The target is a putative redox protein from Clostridia, annotated as a regulator of disulfide bond formation.

Target sequence, possibly a single domain: MRITVKHAGGMAFEGMGHSGESVKISSSTAVSEHLGASPMELVLMGVAGCSGIDIVSILEKMRVNYEKFEIYVDGQRAEEHPKVFTDIQVVYQFWGNDLPEEKISRAIELSFNKYCSVIHTVNKVAQVSYKYEVHSQNS

Starting nanobody, numbered sequentially along the chain: QVQLQESGGGLVQAGGSLRLSCAASGNTSGISRMGWYRQAPGKEREFVAGIGKYLTNYADSVKGRFTISRDNAKNTVYLQMNSLKPEDTAVYYCAAREFLKPWSYWGQGTQVTVSS

Predicted structure:
Amino acid sequence: MRITVKHAGGMAFEGMGHSGESVKISSSTAVSEHLGASPMELVLMGVAGCSGIDIVSILEKMRVNYEKFEIYVDGQRAEEHPKVFTDIQVVYQFWGNDLPEEKISRAIELSFNKYCSVIHTVNKVAQVSYKYEVHSQNS
Amino acid sequence: QVQLQESGGGLVQAGGSLRLSCAASGNTSGISRMGWYRQAPGKEREFVAGIGKYLTNYADSVKGRFTISRDNAKNTVYLQMNSLKPEDTAVYYCAAREFLKPWSYWGQGTQVTVSS
Repeated sequence: MRITVKHAGGMAFEGMGHSGESVKISSSTAVSEHLGASPMELVLMGVAGCSGIDIVSILEKMRVNYEKFEIYVDGQRAEEHPKVFTDIQVVYQFWGNDLPEEKISRAIELSFNKYCSVIHTVNKVAQVSYKYEVHSQNS
Repeated sequence: QVQLQESGGGLVQAGGSLRLSCAASGNTSGISRMGWYRQAPGKEREFVAGIGKYLTNYADSVKGRFTISRDNAKNTVYLQMNSLKPEDTAVYYCAAREFLKPWSYWGQGTQVTVSS
């Protein structure tokens, strides 16, 4: 696997994947016309995206229908350089009616514990945990 | 409801060694990292060393001279301080934090004095 990341002036870079779609990368202090996600934000986005794709695929095979699916990822970094992640928590959130929590929990467990290569790459340094929330449309 | 008790401070000559201990008690089940900070007179408190399940990390000023370790059965963290310098003179504080939380549990501190 090879990707290309090009310097785009200042503290900005642009990464290209196989699809031809680009990702803007910048420091948190980049000028507004070059604003993109920071490198450490991209690591967290990779955690969410990798596990999210797994979970969607698994739930589709299980015939689980949800109205909305969101993932929050929180990370805490070490005090000294290179300020690596020490703690990462993934929060999987589902909205729908009569959602089968056991199937949702199973799908998350399979991705988190077995299939998500990004989680298993970063969990050699950071303590990575998860939780999930299932929200009903009925109150 | 987490209490931290330091021990092992004292007076030592330059080039010498000390070992600090920090025993944690109370409801420690939520603690993900423990570590050491220090504060010299007239200076801000600074990070020294931290230890968790996967990562052990050190301030650059102590790397190679200090070693943090832990005994999970005793909920105790140790700081082995070798090749001590007068610049290491400070009050050393044990600290702990819960997962994704700031360092919020602190010991009372133990004085380390390194004479030339």

All structures and outcomes here come from computation, and none has been measured.

## Variant 1: L100R

The starting nanobody has no reliable pose, so L100 in its CDR3 has no known partner. What does L100R do?

Prediction: The effect is negative, and the mutation is dropped. Neither version settles on the target, so no contact explains the difference.

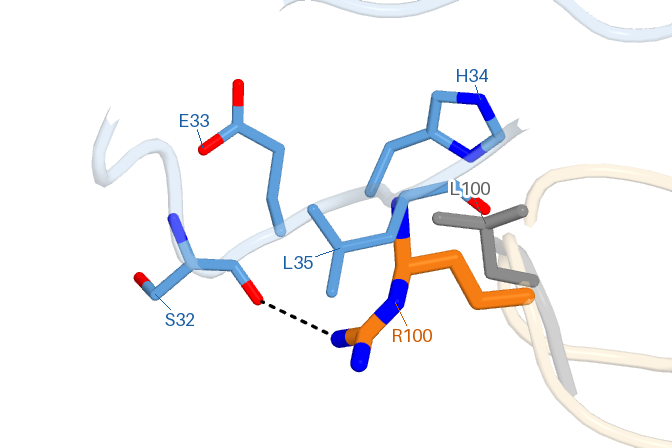
L100R near target S32, E33, H34 and L35, with the old binder overlaid on the new pose (old side chain gray, new orange, target residues blue). Dashes in these pictures mark polar contacts in a single prediction; the description keeps to bonds found in a majority of the models.

## Variant 2: N57D and P102E

Binder N57 in CDR2 and P102 in CDR3 also lack defined contacts. What happens when N57D and P102E make both acidic?

Prediction: This pair comes out behind the start. The pose remains uncertain and offers no explanation.

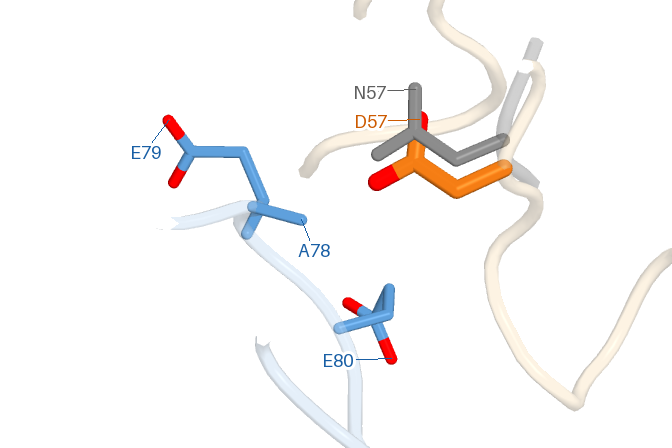
N57D beside target A78, E79 and E80.

## Variant 3: N57G and R97K

N57G removes a CDR2 side chain, and R97K changes the shape of a positive one in CDR3. With neither old residue reliably placed, how does the pair fare?

Prediction: Binding is predicted to improve, and this becomes the working design. A pose emerges in which K97 hydrogen-bonds to target Q76 and forms a salt bridge with D87, while G57 grazes E80. Lysine may suit this polar, acidic patch, though either mutation could be responsible.

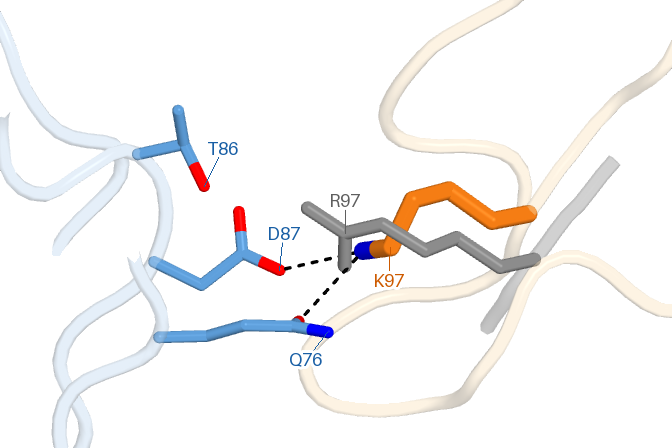
R97K with target Q76, T86 and D87.

## Variant 4: G57R and F99W

Binder G57 brushes target E80, and F99 in CDR3 rests against D87, I88, Q89, Q127 and S129. What follows from enlarging both with G57R and F99W?

Prediction: The effect is strongly negative, and the pose is no longer dependable. Crowding at either position could be the cause.

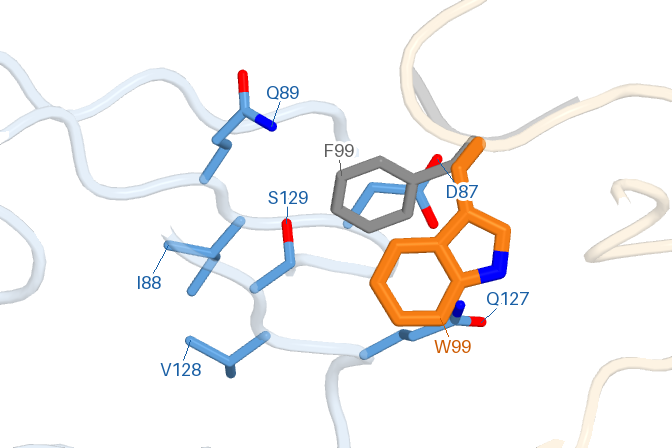
F99W overlaid on the earlier pose, with target D87, I88, Q89, Q127 and S129.

## Variant 5: S32N and Y54K

Binder S32 in CDR1 lightly touches target D87 and Q127, while Y54 in CDR2 lies along K124 through Q127. How do S32N and Y54K compare?

Prediction: The variant comes out ahead, and both mutations are kept. N32 hydrogen-bonds to D87, and K54 bonds to the backbone of target N123 while packing against V125. These bonds may outweigh two losses: binder R33's salt bridge to E80 and binder W103's packing against E79.

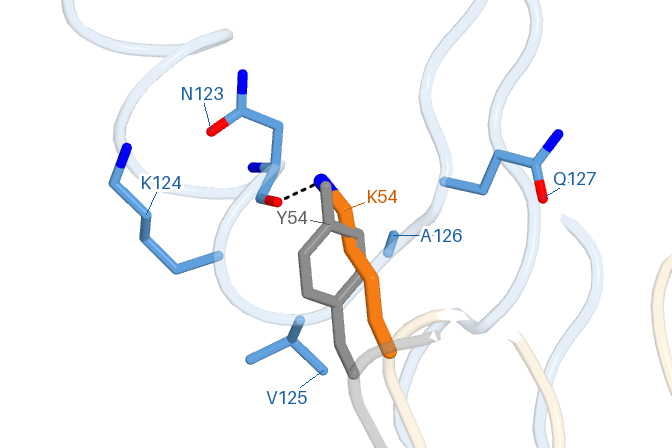
Y54K beside target N123 through Q127.

## Variant 6: N32K and K54V

Binder N32 bonds to target D87, and K54 reaches the N123 backbone and V125. What is the effect of N32K with K54V?

Prediction: The pair is predicted to destabilize the complex severely, leaving no trustworthy pose. Valine cannot make lysine's side-chain hydrogen bond, and lysine may be too long for position 32.

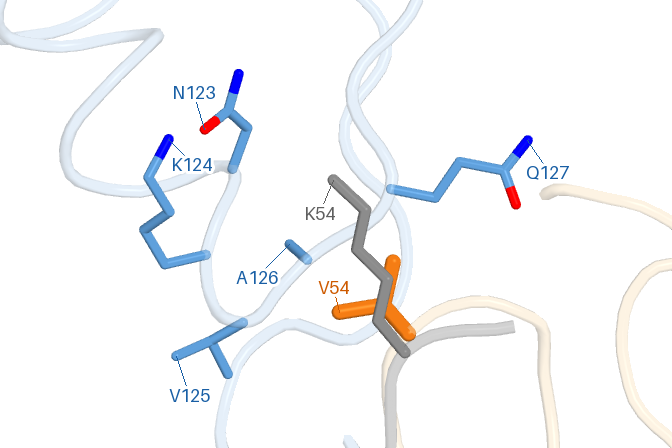
K54V beside target N123 through Q127.

## Variant 7: N32S and E98D

Binder N32 bonds to target D87, which E98 in CDR3 only skims. What if N32S and E98D shorten both?

Prediction: The variant falls far behind and loses its defined pose. Serine may not reach D87 well, although it was tolerated here earlier, so E98D could matter too.

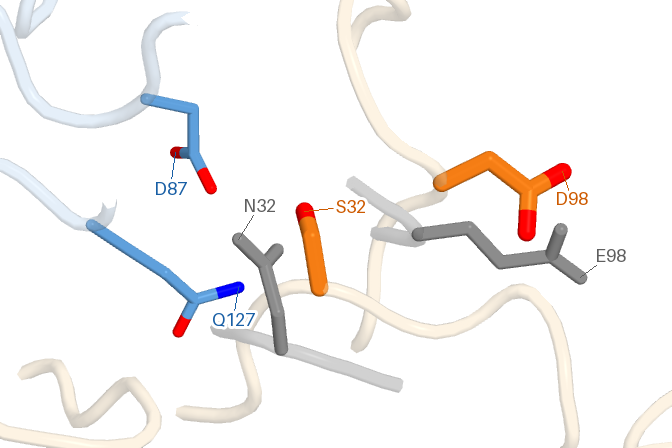
N32S and E98D near target D87 and Q127.

## Variant 8: R33T and F99W

Binder R33 in CDR1 leans on target T86, and F99 covers D87 through Q89, Q127 and S129. How do R33T and F99W fare?

Prediction: Predicted binding is greatly reduced, with no reliable pose. Tryptophan may fit poorly at 99, but it again arrives with another mutation, and losing arginine's reach could also be costly.

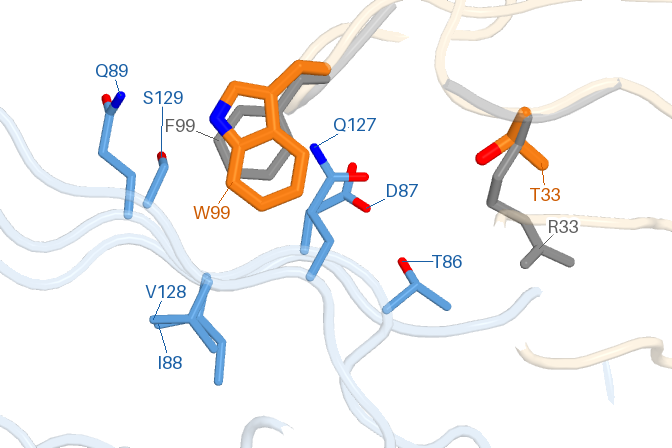
F99W and R33T overlaid on the earlier pose, with target T86 through Q89 and Q127 through S129.

## Variant 9: R33N and K97I

Binder R33 contacts target T86, while K97 engages Q76 and D87. What comes of R33N with K97I?

Prediction: A large negative effect follows, and placement becomes uncertain. Two positive charges disappear beside an acidic surface, which plausibly hurts, and isoleucine cannot reproduce lysine's polar bonds.

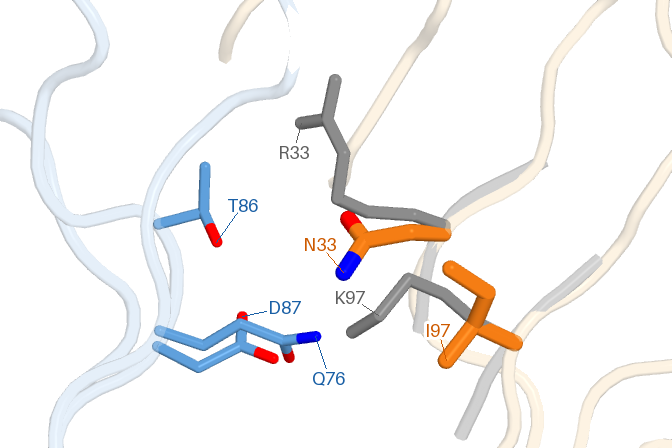
K97I and R33N overlaid on the earlier pose, with target Q76, T86 and D87.

## Variant 10: L55Y

Binder L55 in CDR2 packs against target V125. What does L55Y do alone?

Prediction: It is predicted to improve binding greatly and joins the working design. Y55 lies against A78, E80 and T86 and hydrogen-bonds to E80 and the E79 backbone. A ring with a polar tip appears to suit this acidic loop better than leucine.

Elsewhere, binder N32 gains a bond to Q76, and R33 leaves T86 for Q76 and the R77 backbone. Binder F47 loses its packing against E80, as does K54 against V125.

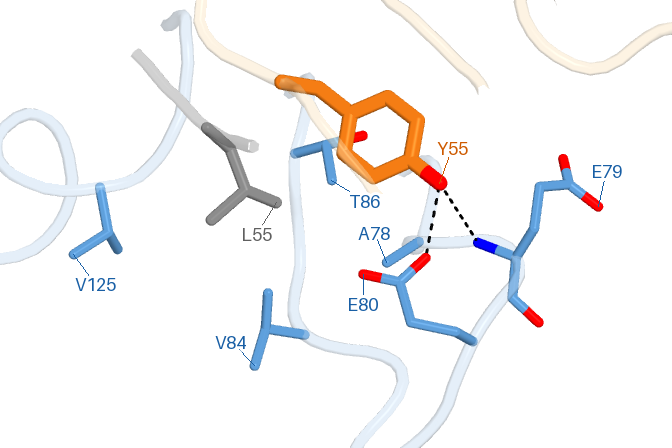
L55Y among target A78, E79, E80, V84, T86 and V125.

## Variant 11: G57R

Binder G57 makes only glancing contact with target E80. How does G57R behave by itself?

Prediction: It comes out far behind, without a convincing pose. Despite the nearby negative charge, arginine may lack room, or CDR2 may need glycine's backbone flexibility.

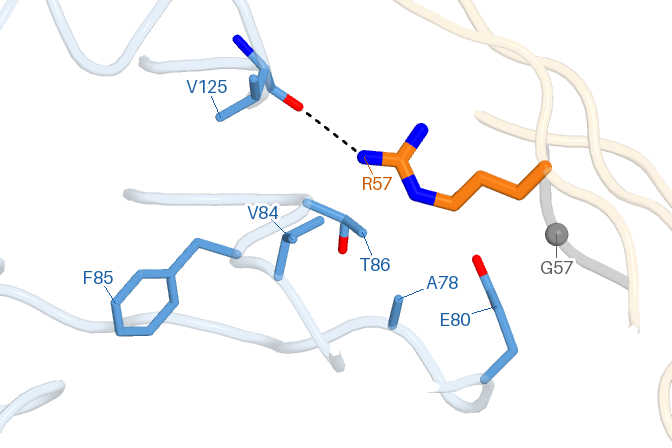
G57R near target A78, E80, V84, F85 and T86.

## Variant 12: Y55H and T56I

Binder Y55 contacts target A78, E79, E80 and T86, and neighboring T56 just brushes E80. What results from Y55H with T56I?

Prediction: The effect is positive, and both are carried forward. H55 retains the E80 bond and T86 packing, while I56 has no persistent target contact. Binder R33 returns to T86, giving up Q76, R77 and a salt bridge with E79. Binder F47 regains E80, and K54 regains V125. The smaller ring may let its neighbors settle, though T56I could contribute indirectly.

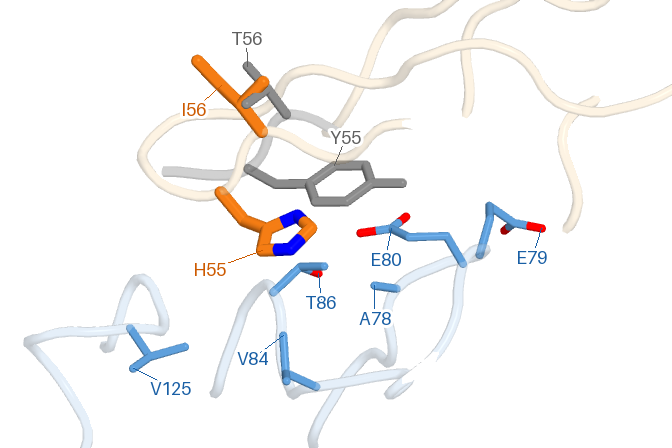
Y55H and T56I near target A78, E79, E80 and T86.

## Variant 13: F99A

Binder F99 now lies across target D74, Q76, D87 and Q89. What happens when F99A removes the ring?

Prediction: The mutation is predicted to impair binding sharply. A99 hardly reaches Q76, and binder K54 slips off V125. Binder L100 picks up G75 and Q89, but apparently cannot replace the ring's broad coverage of these strands.

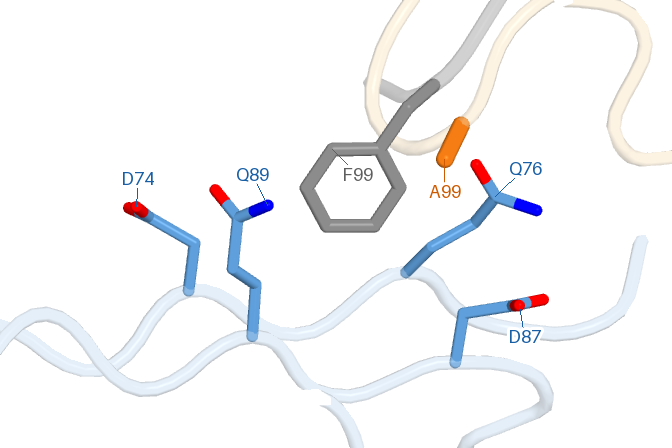
F99A with target D74, Q76, D87 and Q89.

## Variant 14: N32Y and K54L

Binder N32 bonds to target Q76 and D87, while K54 bonds to the N123 backbone and lies along V125 through Q127. How do N32Y and K54L compare?

Prediction: Predicted binding is much reduced. Y32 merely rests against D87, and L54 against A126 and Q127. The loss of hydrogen bonds at both positions is a likely cause.

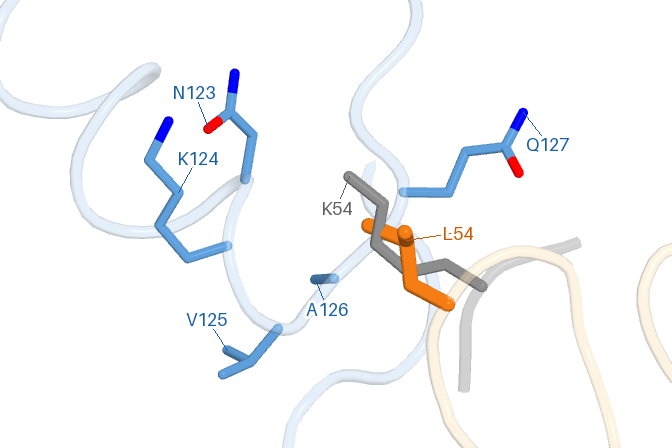
K54L beside target N123 through Q127.

## Variant 15: G57N and L100V

Binder G57 grazes target E80, and L100 packs against D74 and Q76 while its backbone bonds to Q76. What do G57N and L100V bring?

Prediction: The pair lands far behind. N57 packs against A78 and E80 and bonds to E79 and E80, and binder R33 gains a salt bridge with D87. However, V100 keeps only the backbone bond, binder F47 loses E80, and K54 loses V125 and A126. The lost packing may outweigh the added polar contacts.

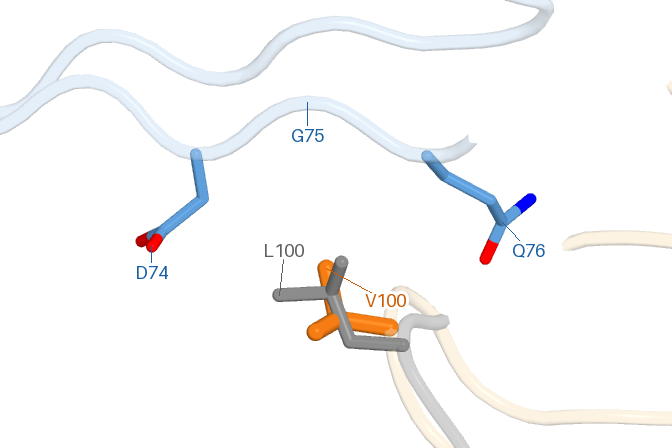
L100V with target D74, G75 and Q76.

## Variant 16: K54E

Binder K54 bonds to the target's N123 backbone and packs along V125 through Q127. What does reversing its charge with K54E do?

Prediction: This is predicted to destabilize the complex considerably. E54 preserves the packing but loses the bond. N123 lies near a helix end, where exposed backbone carbonyls would likely welcome a positive hydrogen-bond donor and repel glutamate.

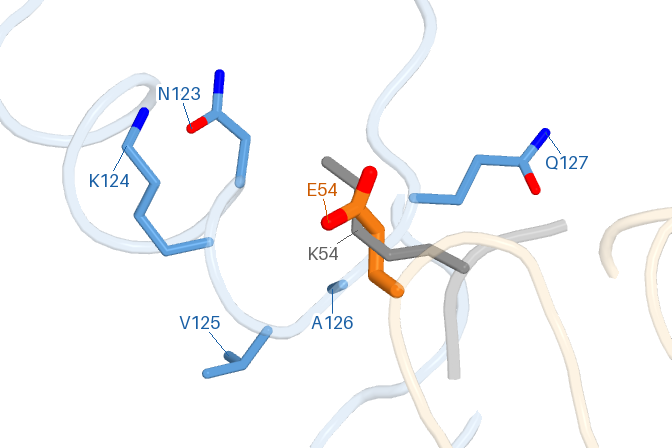
K54E beside target N123 through Q127.

## Variant 17: K54R and Y58F

Binder K54 spans target N123 and V125 through Q127, and Y58 in CDR2 scarcely touches E80. What is the effect of K54R with Y58F?

Prediction: Predicted binding is reduced. R54 keeps the N123 bond but loses Q127, and F58 still only grazes E80. Binder N32 and F99 shift toward Q127, releasing Q76 and D74 respectively. Binder K53 loses Q127, while K97 regains a salt bridge with D87. Arginine's bulk may drive this rearrangement, but Y58F cannot be excluded.

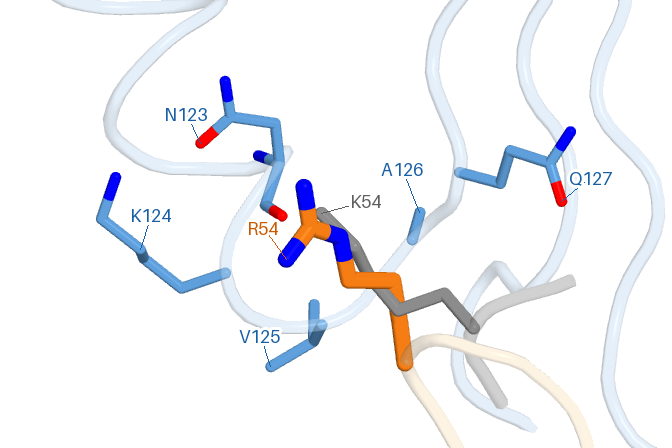
K54R beside target N123 through Q127.

## Variant 18: G57P and Y58D

Binder G57 and Y58 both sit at the edge of target E80. How do G57P and Y58D fare?

Prediction: The effect is heavily negative, and no dependable pose remains. Proline may distort CDR2, and aspartate may be repelled by the acidic loop.

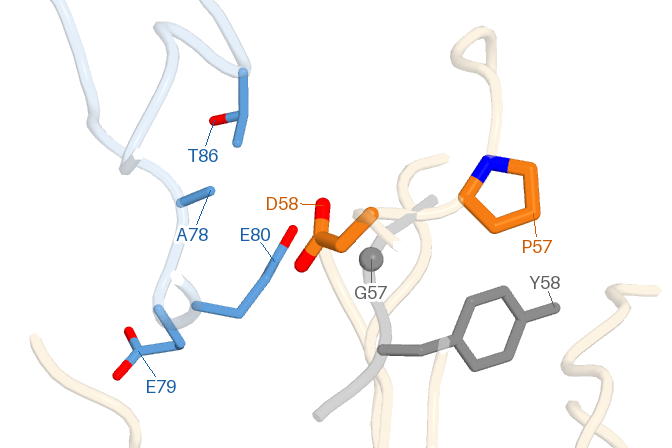
Y58D and G57P overlaid on the earlier pose, with target A78, E79, E80 and T86.

## What this target wants

The best design is variant 12, carrying S32N, Y54K, L55H, T56I, N57G and R97K. It has a confidently modelled interface and comes out far ahead of the start in the prediction.

Final sequence: QVQLQESGGGLVQAGGSLRLSCAASGNTSGINRMGWYRQAPGKEREFVAGIGKKHIGYADSVKGRFTISRDNAKNTVYLQMNSLKPEDTAVYYCAAKEFLKPWSYWGQGTQVTVSS

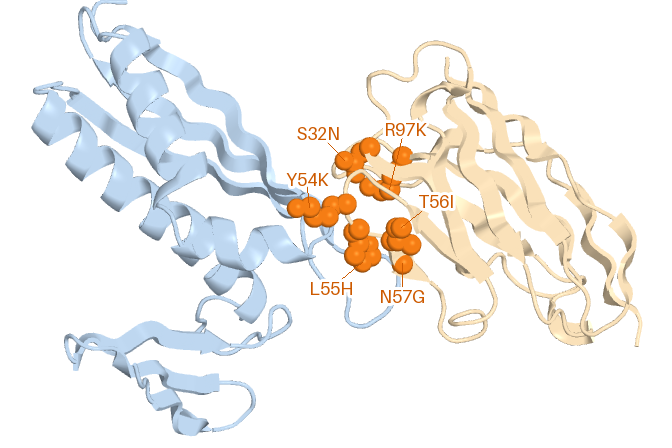
The final complex, with the target pale blue, the binder pale orange and side chains that differ from the start as orange spheres.

On the target's strands, the predictions favor hydrogen-bond donors alongside broad packing. Binder N32 bonds to Q76 and D87, K97 bonds to Q76, and R33 rests on T86. F99 and L100 cover D74 and Q76, with F99 extending to D87 and Q89. The ring at 99 is the best-supported of these preferences, since it was tested alone.

At the acidic E79–E80 loop, they favor a hydrogen-bonding ring at binder position 55, either tyrosine or histidine paired with I56. Binder W103 and the framework residues Y37 and F47 also contact this loop. Near target N123 through Q127, they favor lysine at 54, which both packs and bonds to the backbone, with binder K53 resting against Q127.

The clearest changes to avoid are alanine at 99, glutamate at 54 and arginine at 57. Glycine is favored at 57, where even a side chain with added hydrogen bonds brings no predicted gain in the pair tested. Tryptophan at 99, valine at 100 and replacements for N32, R33 or K97 also look unfavorable, though the evidence comes only from paired mutations.